# Substitutions in a three-helix minibinder and their predicted effects

The target was the fluoroacetyl-CoA-specific thioesterase-like domain-containing protein from Kosmotoga.

Target sequence: MKMKRIEEHQEIFVVDTNNPELRWEENPAGGALNLISSSGLMKLIHNCTYKIVEPLETPDTIFVVVESSIKHCSSAEIGVDVRIECEVTMTEKGTFSFKGKVFQEQRLVAVFSTVRQAVTLEYLGRKLSEET

Starting binder sequence: SREAERLFAELERRFDEAFAYLEANPDRIDRDLIYRIRRLANQVQLFALYLDDPEEKAARYREVKAELDELEAELARQ

The two are predicted to dock like this:
């Protein structure tokens, strides 16, 4: 096949950060710095990796995050777009590994990895019943 | 299965042509449109890699083809 490999076409997401839910507020004095929190950044990353696998979902099968890590390299401002560059590999049937970087302008904000696995809604429903 | 194979070959050719055009015209094309085309091409690769059922593949490739038709029309307006 002559289409470029996923690595050559690297998924690129430009994401608006004008969302107060992304704001770092653990320290009230720090809230005035208008920075994106670690959990806010992770939310943006998960939204992007979900967009990649969402087309593969069926009414009976979804892809859930089973592992995630992030290394924070520099801070990021609310109100300045972030660019998320991500590559995906299927490491085994139904398991997708994501690796990428987050930038704000030209500065590296973070390096991340995420693993998503296919699960059936039937399996999740059965597990829930067994626990109750 | 012949439909899925035929659609995939058609999409492969059309994406190759689109990427060649984008490489030749780096400053003329809206960046968002470039990213949407790249994403759509990656999606086809994931369908081919993950899906087993030829009828399901064909259905997904038809959806991609429809979206690519729209993106090509946008590209022509650049």
């Amino acid at each position: 096949m002559k289409m470029k490999r996923i690595e050559e076409h690297q998924e690129i997401f430009v994401v608006d950060t004008n969302n107060p839910e992304l704001r770092w507020e653990e320290n009230p004095a720090g809230g005035a710095l208008n920075l994106i929190s670690s959990s806010g950044l992770m939310k943006l990353i998960h939204n992007c990796t979900y967009k990649i696998v969402e087309p593969l979902e069926t009414p009976d099968t979804i892809f859930v995050v089973v592992e995630s890590s992030i290394k924070h390299c520099s801070s990021a401002e609310i109100g300045v777009d972030v660019r998320i560059e991500c590559e995906v590999t299927m490491t085994e049937k139904g398991t997708f590994s994501f690796k990428g970087k987050v930038f704000q302008e030209q500065r590296l904000v973070a390096v991340f990895s995420t693993v998503r696995q296919a699960v059936t809604l039937e399996y999740l429903g059965r597990k829930l019943s067994e626990e109750t | 299965s012949r439909e899925a194979e035929r659609l995939f070959a058609e999409l492969e050719r059309r994406f190759d042509e689109a990427f060649a055009y984008l490489e030749a015209n780096p400053d003329r094309i809206d960046r968002d449109l470039i990213y949407r085309i790249r994403r759509l091409a990656n999606q086809v690769q994931l369908f081919a890699l993950y899906l087993d059922d030829p009828e399901e593949k064909a259905a997904r490739y038809r959806e991609v083809k429809a979206e690519l038709d729209e993106l090509e029309a946008e590209l022509a307006r650049q």

All structures and binding outcomes here were estimated by computation, and none was measured.

## 1. F15Y/N42Q/E56F

Binder F15, in helix 1, lay against target M3. N42, in helix 2, touched target I6 and hydrogen-bonded to E11, while E56, in helix 3, grazed target T58. Following these substitutions, the mutant was predicted to bind far more weakly. No reliable complex emerged. The longer glutamine may have misplaced the amide that bonded to target E11, but its effect was not isolated.

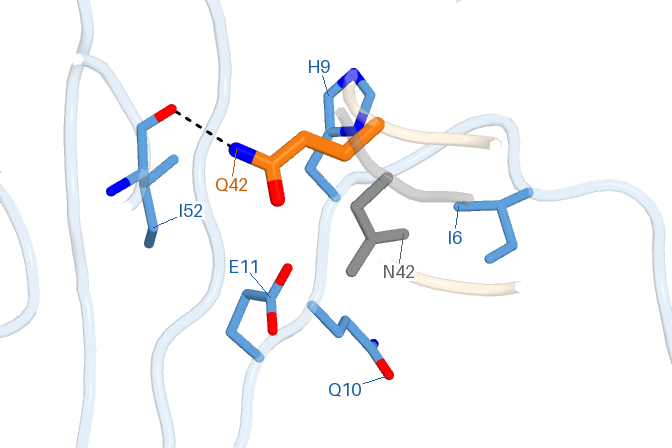
N42Q near target I6, H9 and E11, with the old side chain gray, the new one orange and target residues blue. Only one of the repeated predictions is pictured each time, with dashes for its possible hydrogen bonds; the text follows the consensus of the predictions, so the two can differ.

## 2. F8A/D16E/Y50F

In helix 1, binder F8 brushed target M3, and D16 touched target K2 and bonded to the M3 backbone. Y50, in helix 2, lay among target L56, F63, M90, K93, G94 and F96. This mutant was likely a looser binder than the parent sequence. The binder shifted, A8 and E16 made no lasting contact, and F50 moved toward target H9 and V88. Position 50 also lost its backbone hydrogen bond to target K93, so the rearrangement may have cost useful anchors.

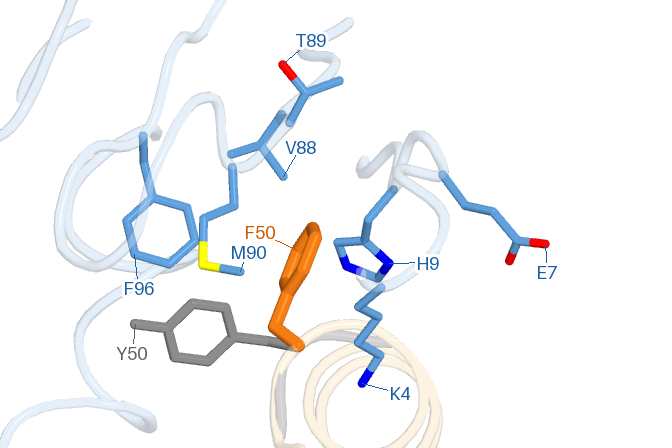
Y50F near target H9, V88, M90 and F96, with the old binder overlaid on the new pose.

## 3. L46Y/L49M

In helix 2, binder L46 touched target I6, L56 and F96, and L49 touched target M90. The predicted effect on binding was positive, and this mutant became the parent sequence. M49 stayed on target M90, while Y46 reached target H9, I52, L56, V88 and F96 and hydrogen-bonded to E11. Binder N42 gained a bond to the target Q10 backbone. Tyrosine plausibly suited this site by covering hydrophobic surface while offering a hydroxyl to its polar edge, although methionine may have contributed.

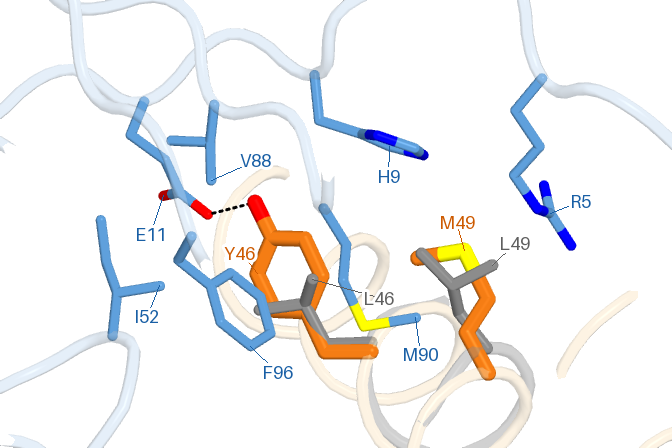
L46Y/L49M with target H9, E11, I52, V88, M90 and F96.

## 4. Y35W/R39W/D52P

In helix 2, binder Y35 rested on target I12 and V14, while R39 formed a salt bridge with target E11 and bonded to the I12 backbone. Binder loop residue D52 paired with target K93. Once these substitutions were in, predicted affinity was lower. The binder moved, placing W35 against target H9 and Q10 and W39 against H9, I52 and L56. Both salt bridges vanished, as did the bonds from binder N42 to target Q10 and E11. The bulky rings apparently did not repay those losses.

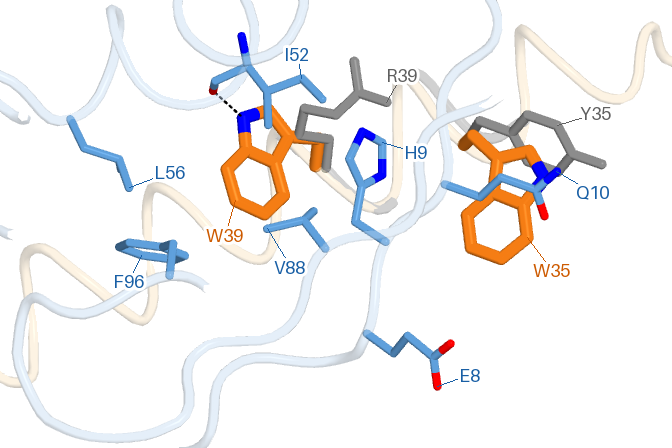
Y35W/R39W near target H9, Q10, I52 and L56, with the old binder overlaid on the new pose.

## 5. R31K/Y50Q

Binder R31, in helix 2, had no stable target contact, whereas Y50 touched target L56, F63, K93 and G94. Given these substitutions, the binder was expected to bind worse. K31 remained unengaged, and Q50 retained only target K93. The likely cost was losing an aromatic face against hydrophobic side chains, which a flexible amide replaces poorly.

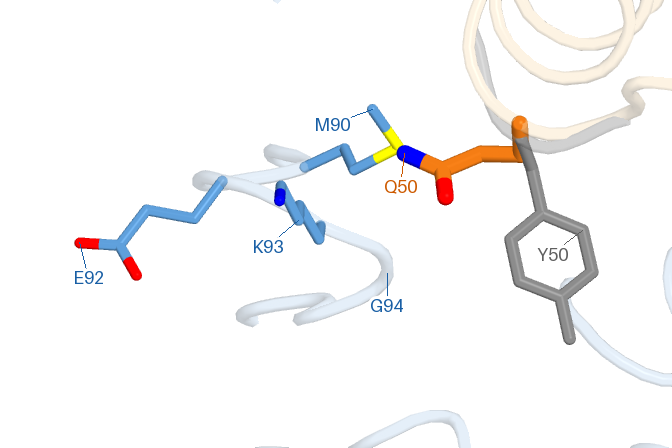
Y50Q near target M90, K93 and G94, with the old binder overlaid on the new pose.

## 6. Y35N/R38H/M49R

Along helix 2, binder Y35 covered target I12 and V14, R38 hydrogen-bonded to target Q10, and M49 touched target M90. Following these substitutions, modelled binding was much weaker. In a shifted pose, N35 bonded to the target I12 backbone, H38 met H9, and R49 formed a salt bridge with E7. These polar contacts probably could not offset the lost hydrophobic packing and the broken bonds from binder N42 to target Q10 and E11.

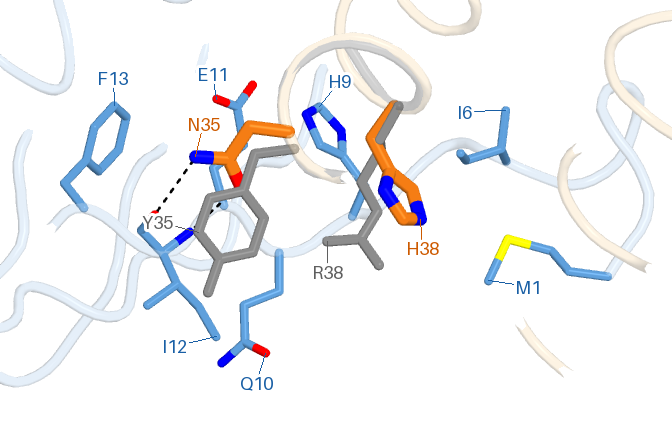
Y35N/R38H near target H9, Q10 and I12, with the old binder overlaid on the new pose.

## 7. N42K/F47Y/M49Q

Binder N42 bonded to target Q10 and E11, its helix 2 neighbor F47 lay on target P55 and L56, and M49 touched target M90. The mutant was likely on par with the parent sequence, which was retained. Y47 and Q49 kept the same partners, while K42 bonded to the target I6 backbone in a shifted pose. Helix 1 gained contacts with target K2, M3 and I6, perhaps balancing the departure of binder Y35 from target I12 and V14.

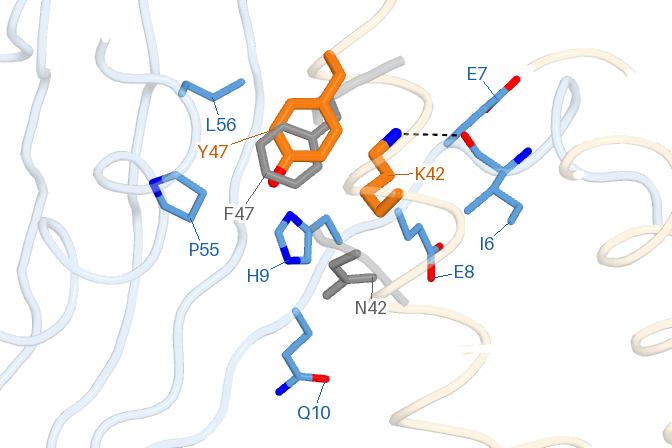
N42K/F47Y with target I6, H9, P55 and L56.

## 8. R39S/Q43H/E56N

Binder R39 touched target F13, paired with E11 and bonded to the I12 backbone. One helical turn along, Q43 touched target P55, while binder E56 skimmed target T58. The computed effect on binding was favorable, making this the new parent sequence. S39 hydrogen-bonded to target E11, and N56 made no steady contact. H43 lay against target I52 and P55 and bonded to the I52 backbone. Its ring may have helped by combining packing with a hydrogen bond, but the credit could not be divided.

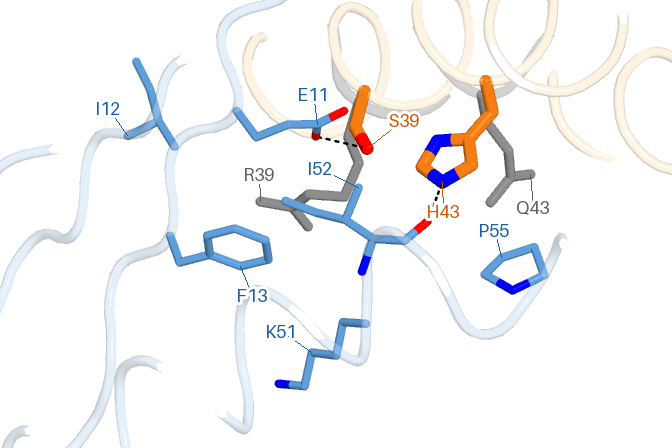
R39S/Q43H with target E11, I52 and P55.

## 9. R38M/N42S

Binder R38 only brushed target Q10 and I12, whereas N42 touched target H9 and bonded to E11 and the Q10 backbone. With both replaced, predicted affinity was far lower. The mutant had no dependable pose. Serine may have been too short to bridge those partners or, like the earlier lysine, to find another, though R38M remained a possible cause.

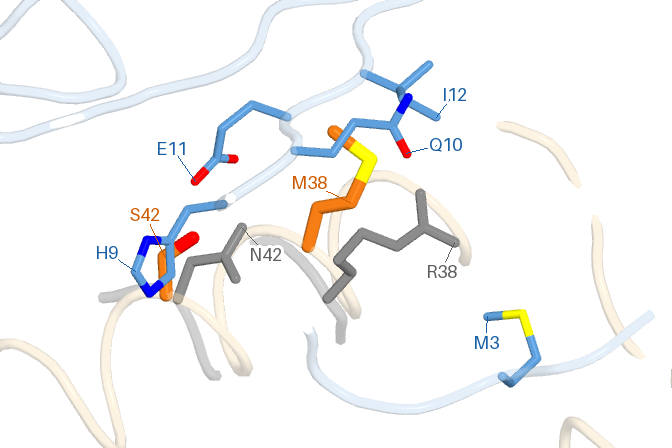
R38M/N42S overlaid on the parent sequence's pose, near target H9, Q10, E11 and I12.

## 10. S39R/F47I/R60K

Binder S39 bonded to target E11, F47 covered target P55 and L56, and R60, in helix 3, bonded to the P55 backbone. With these substitutions, the binder was predicted to bind less well. R39 regained its salt bridge and K60 preserved the backbone bond, but I47 hardly reached target L56. Binder H43 also lost its bond to target I52. Since tyrosine had preserved the packing at 47, losing the ring was a plausible cause.

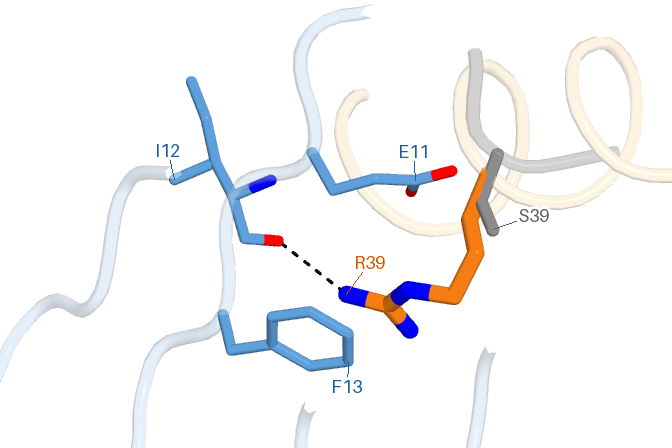
S39R beside target E11, I12 and F13.

## 11. E12Q/F19M/Q45G

In helix 1, binder E12 had no persistent contact and F19 grazed target M3. Q45, in helix 2, leaned on target H9. Following these substitutions, binding was predicted to be much weaker. No convincing complex formed in the model. Glycine removed the side chain facing target H9 and, being a poor helix former, may have loosened the main binding helix.

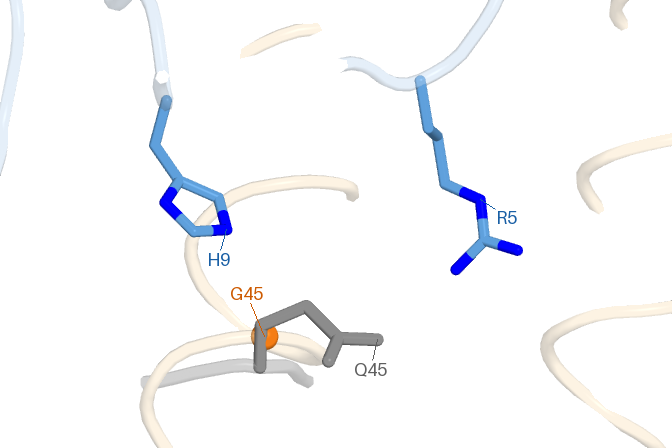
Q45G overlaid on the parent sequence's pose, near target R5 and H9.

## 12. R38E/Y46L

Binder R38 lightly touched target Q10 and I12. Y46 sat among target H9, I52, L56, V88 and F96 and bonded to E11. This mutant was likely a far looser binder, and its placement was uncertain. Leucine had supported a pose in the starting binder but lacked tyrosine's reach and hydroxyl. A negative charge at 38 may also have been unfavorable near target E11.

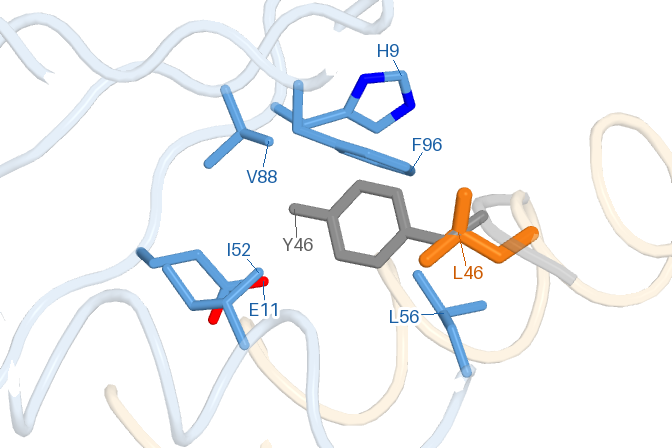
Y46L overlaid on the parent sequence's pose, among target H9, E11, I52, L56, V88 and F96.

## 13. L22F/L51D

Neither binder L22, in helix 1, nor L51, in the loop after helix 2, contacted the target consistently. The predicted effect on binding was strongly negative, with no trustworthy pose. Interface contacts did not explain this. A larger ring or a new charge might have disturbed the binder's own packing.

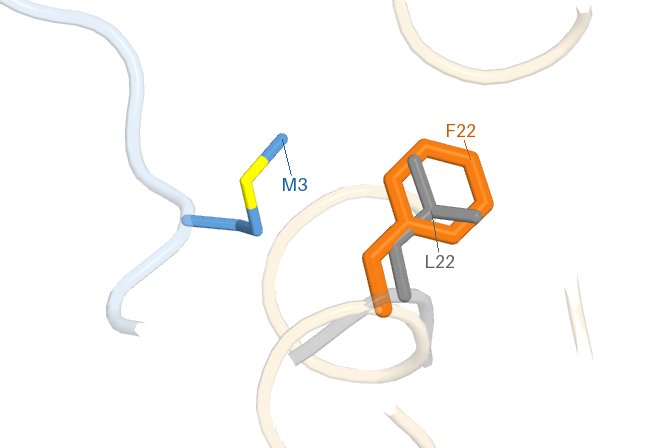
L22F overlaid on the parent sequence's pose, with target M3.

## 14. E12D/Y35R/Q45M

Binder E12 lacked a steady partner, Y35 covered target I12 and V14, and Q45 touched target H9. Once all three were replaced, computed affinity fell sharply. D12 met target M1, M45 left H9 and only grazed M1, and R35 kept I12 but lost V14. Arginine probably covered that hydrophobic pair less well than a ring, and the lost H9 contact may have added to the cost.

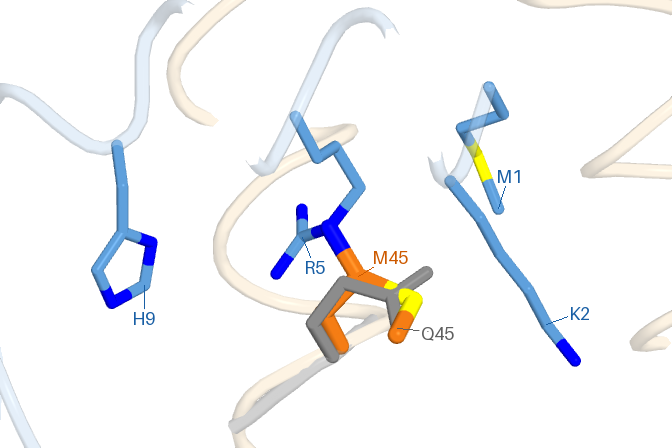
Q45M near target M1, K2, R5 and H9.

## 15. Y46L/Y50Q

Binder Y46 occupied the patch around target I52, V88 and F96. Y50 touched target L56, F63, M90 and G94 and made a backbone hydrogen bond with K93. Given both substitutions, the binder was expected to bind far worse. No credible pose remained. Each substitution had already appeared in a mutant with weaker predicted binding, consistent with these rings forming the heart of the interface.

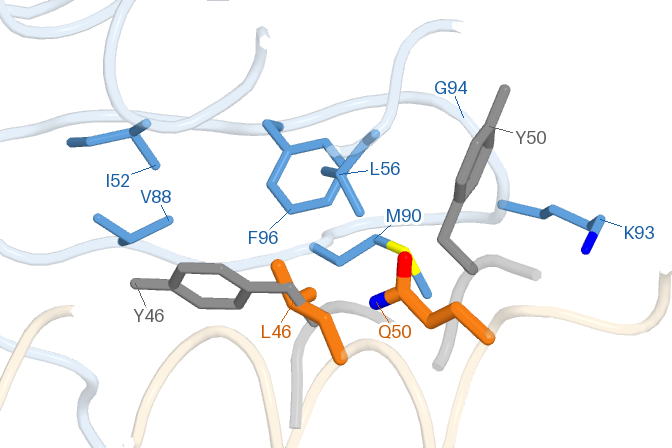
Y46L/Y50Q overlaid on the parent sequence's pose, near target I52, L56, M90 and F96.

## 16. R60K/K65L

In helix 3, binder R60 bonded to the target P55 backbone, and K65 had no regular partner. Following these substitutions, predicted binding was about as strong as before, and the parent sequence stayed. K60 kept the bond and L65 remained unengaged. Either basic side chain could apparently serve as the donor, making R60K an unlikely culprit in mutant 10.

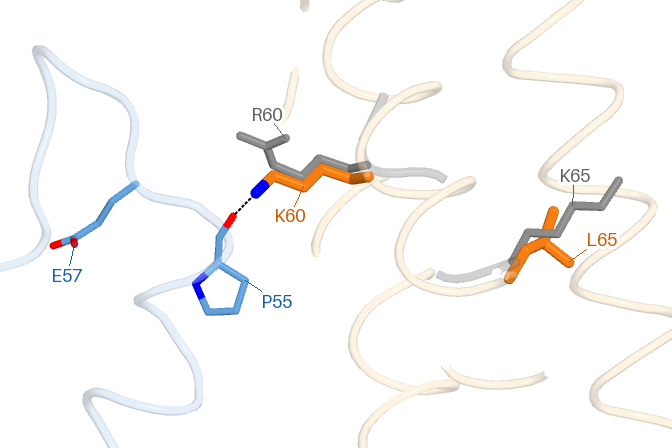
R60K beside target P55 and E57.

## 17. L22W/S39D/Y46N

Binder L22 made no stable target contact, while S39 and Y46 both bonded to target E11, with Y46 also covering the adjacent hydrophobic patch. This mutant was likely much looser than the parent sequence and could not be placed with confidence. Asparagine probably left the patch underfilled, aspartate may have repelled target E11, and tryptophan may have crowded the binder's fold.

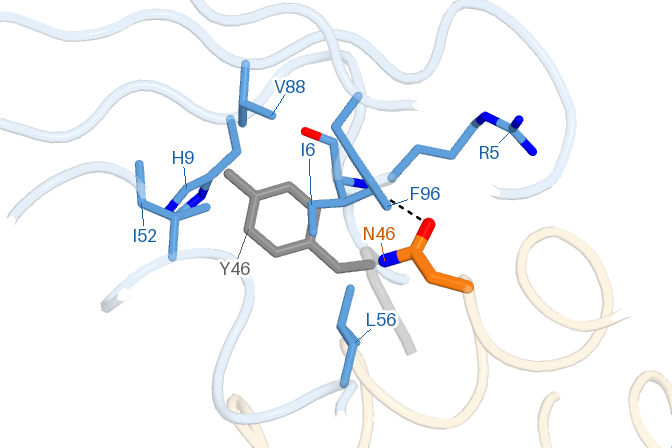
Y46N near target H9, I52, L56, V88 and F96.

## 18. R31K/F47Y/D52N

Binder R31 was unengaged, F47 rested on target P55 and L56, and D52 formed a salt bridge with target K93. The modelled effect on binding was severely negative, leaving no reliable pose. F47Y had been tolerated in mutant 7, and R31K changed no known contact. Suspicion therefore fell on neutralizing D52, although that substitution was never tested alone.

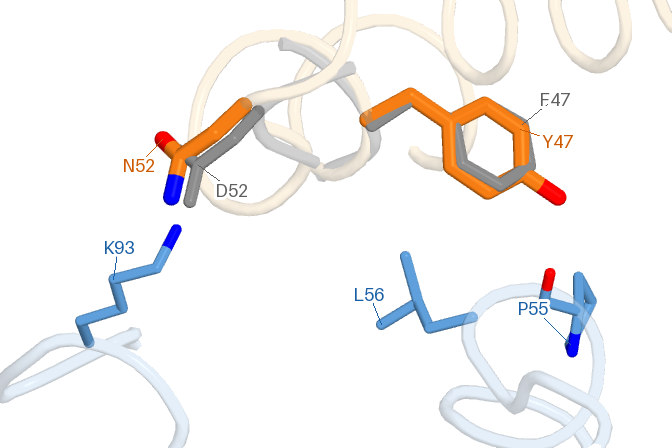
F47Y/D52N overlaid on the parent sequence's pose, near target P55, L56 and K93.

## What this target wants from a binder

The best design was mutant 8, carrying R39S/Q43H/L46Y/L49M/E56N. It had a confidently modelled interface and was predicted to bind far better than the starting binder.

Final binder sequence: SREAERLFAELERRFDEAFAYLEANPDRIDRDLIYRIRSLANHVQYFAMYLDDPENKAARYREVKAELDELEAELARQ

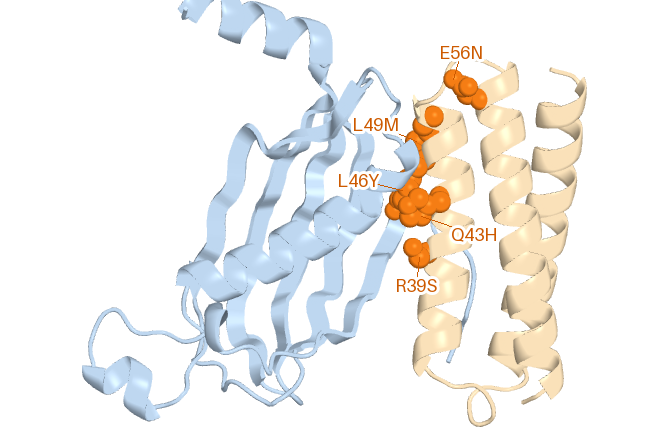
The whole final complex, with the target pale blue, the binder pale orange and side chains that differ from the start as orange spheres.

The predictions favored an interface carried by helix 2, with aromatic side chains on the target's hydrophobic surface. Binder Y46 covered target I52, L56, V88 and F96 while bonding to E11, and Y50 covered target L56, F63 and M90. Rings at binder 47 and 35 suited target P55/L56 and I12/V14, respectively. Position 49 met target M90 with methionine, though glutamine was tolerated in one combination.

Around that core, the predictions favored well-placed polar groups: binder S39 and N42 toward target E11, Q45 against target H9, and H43 at the target I52 backbone. They also favored an acid at binder 52 for target K93 and accepted arginine or lysine at 60 for the P55 backbone.

The predictions argued against giving up the aromatic rings, placing acids near target E11, putting glycine in helix 2, crowding positions 35 and 39 with tryptophan, or altering binder L22 and L51 together. Because every mutant combined substitutions, these preferences remained inferences about individual positions.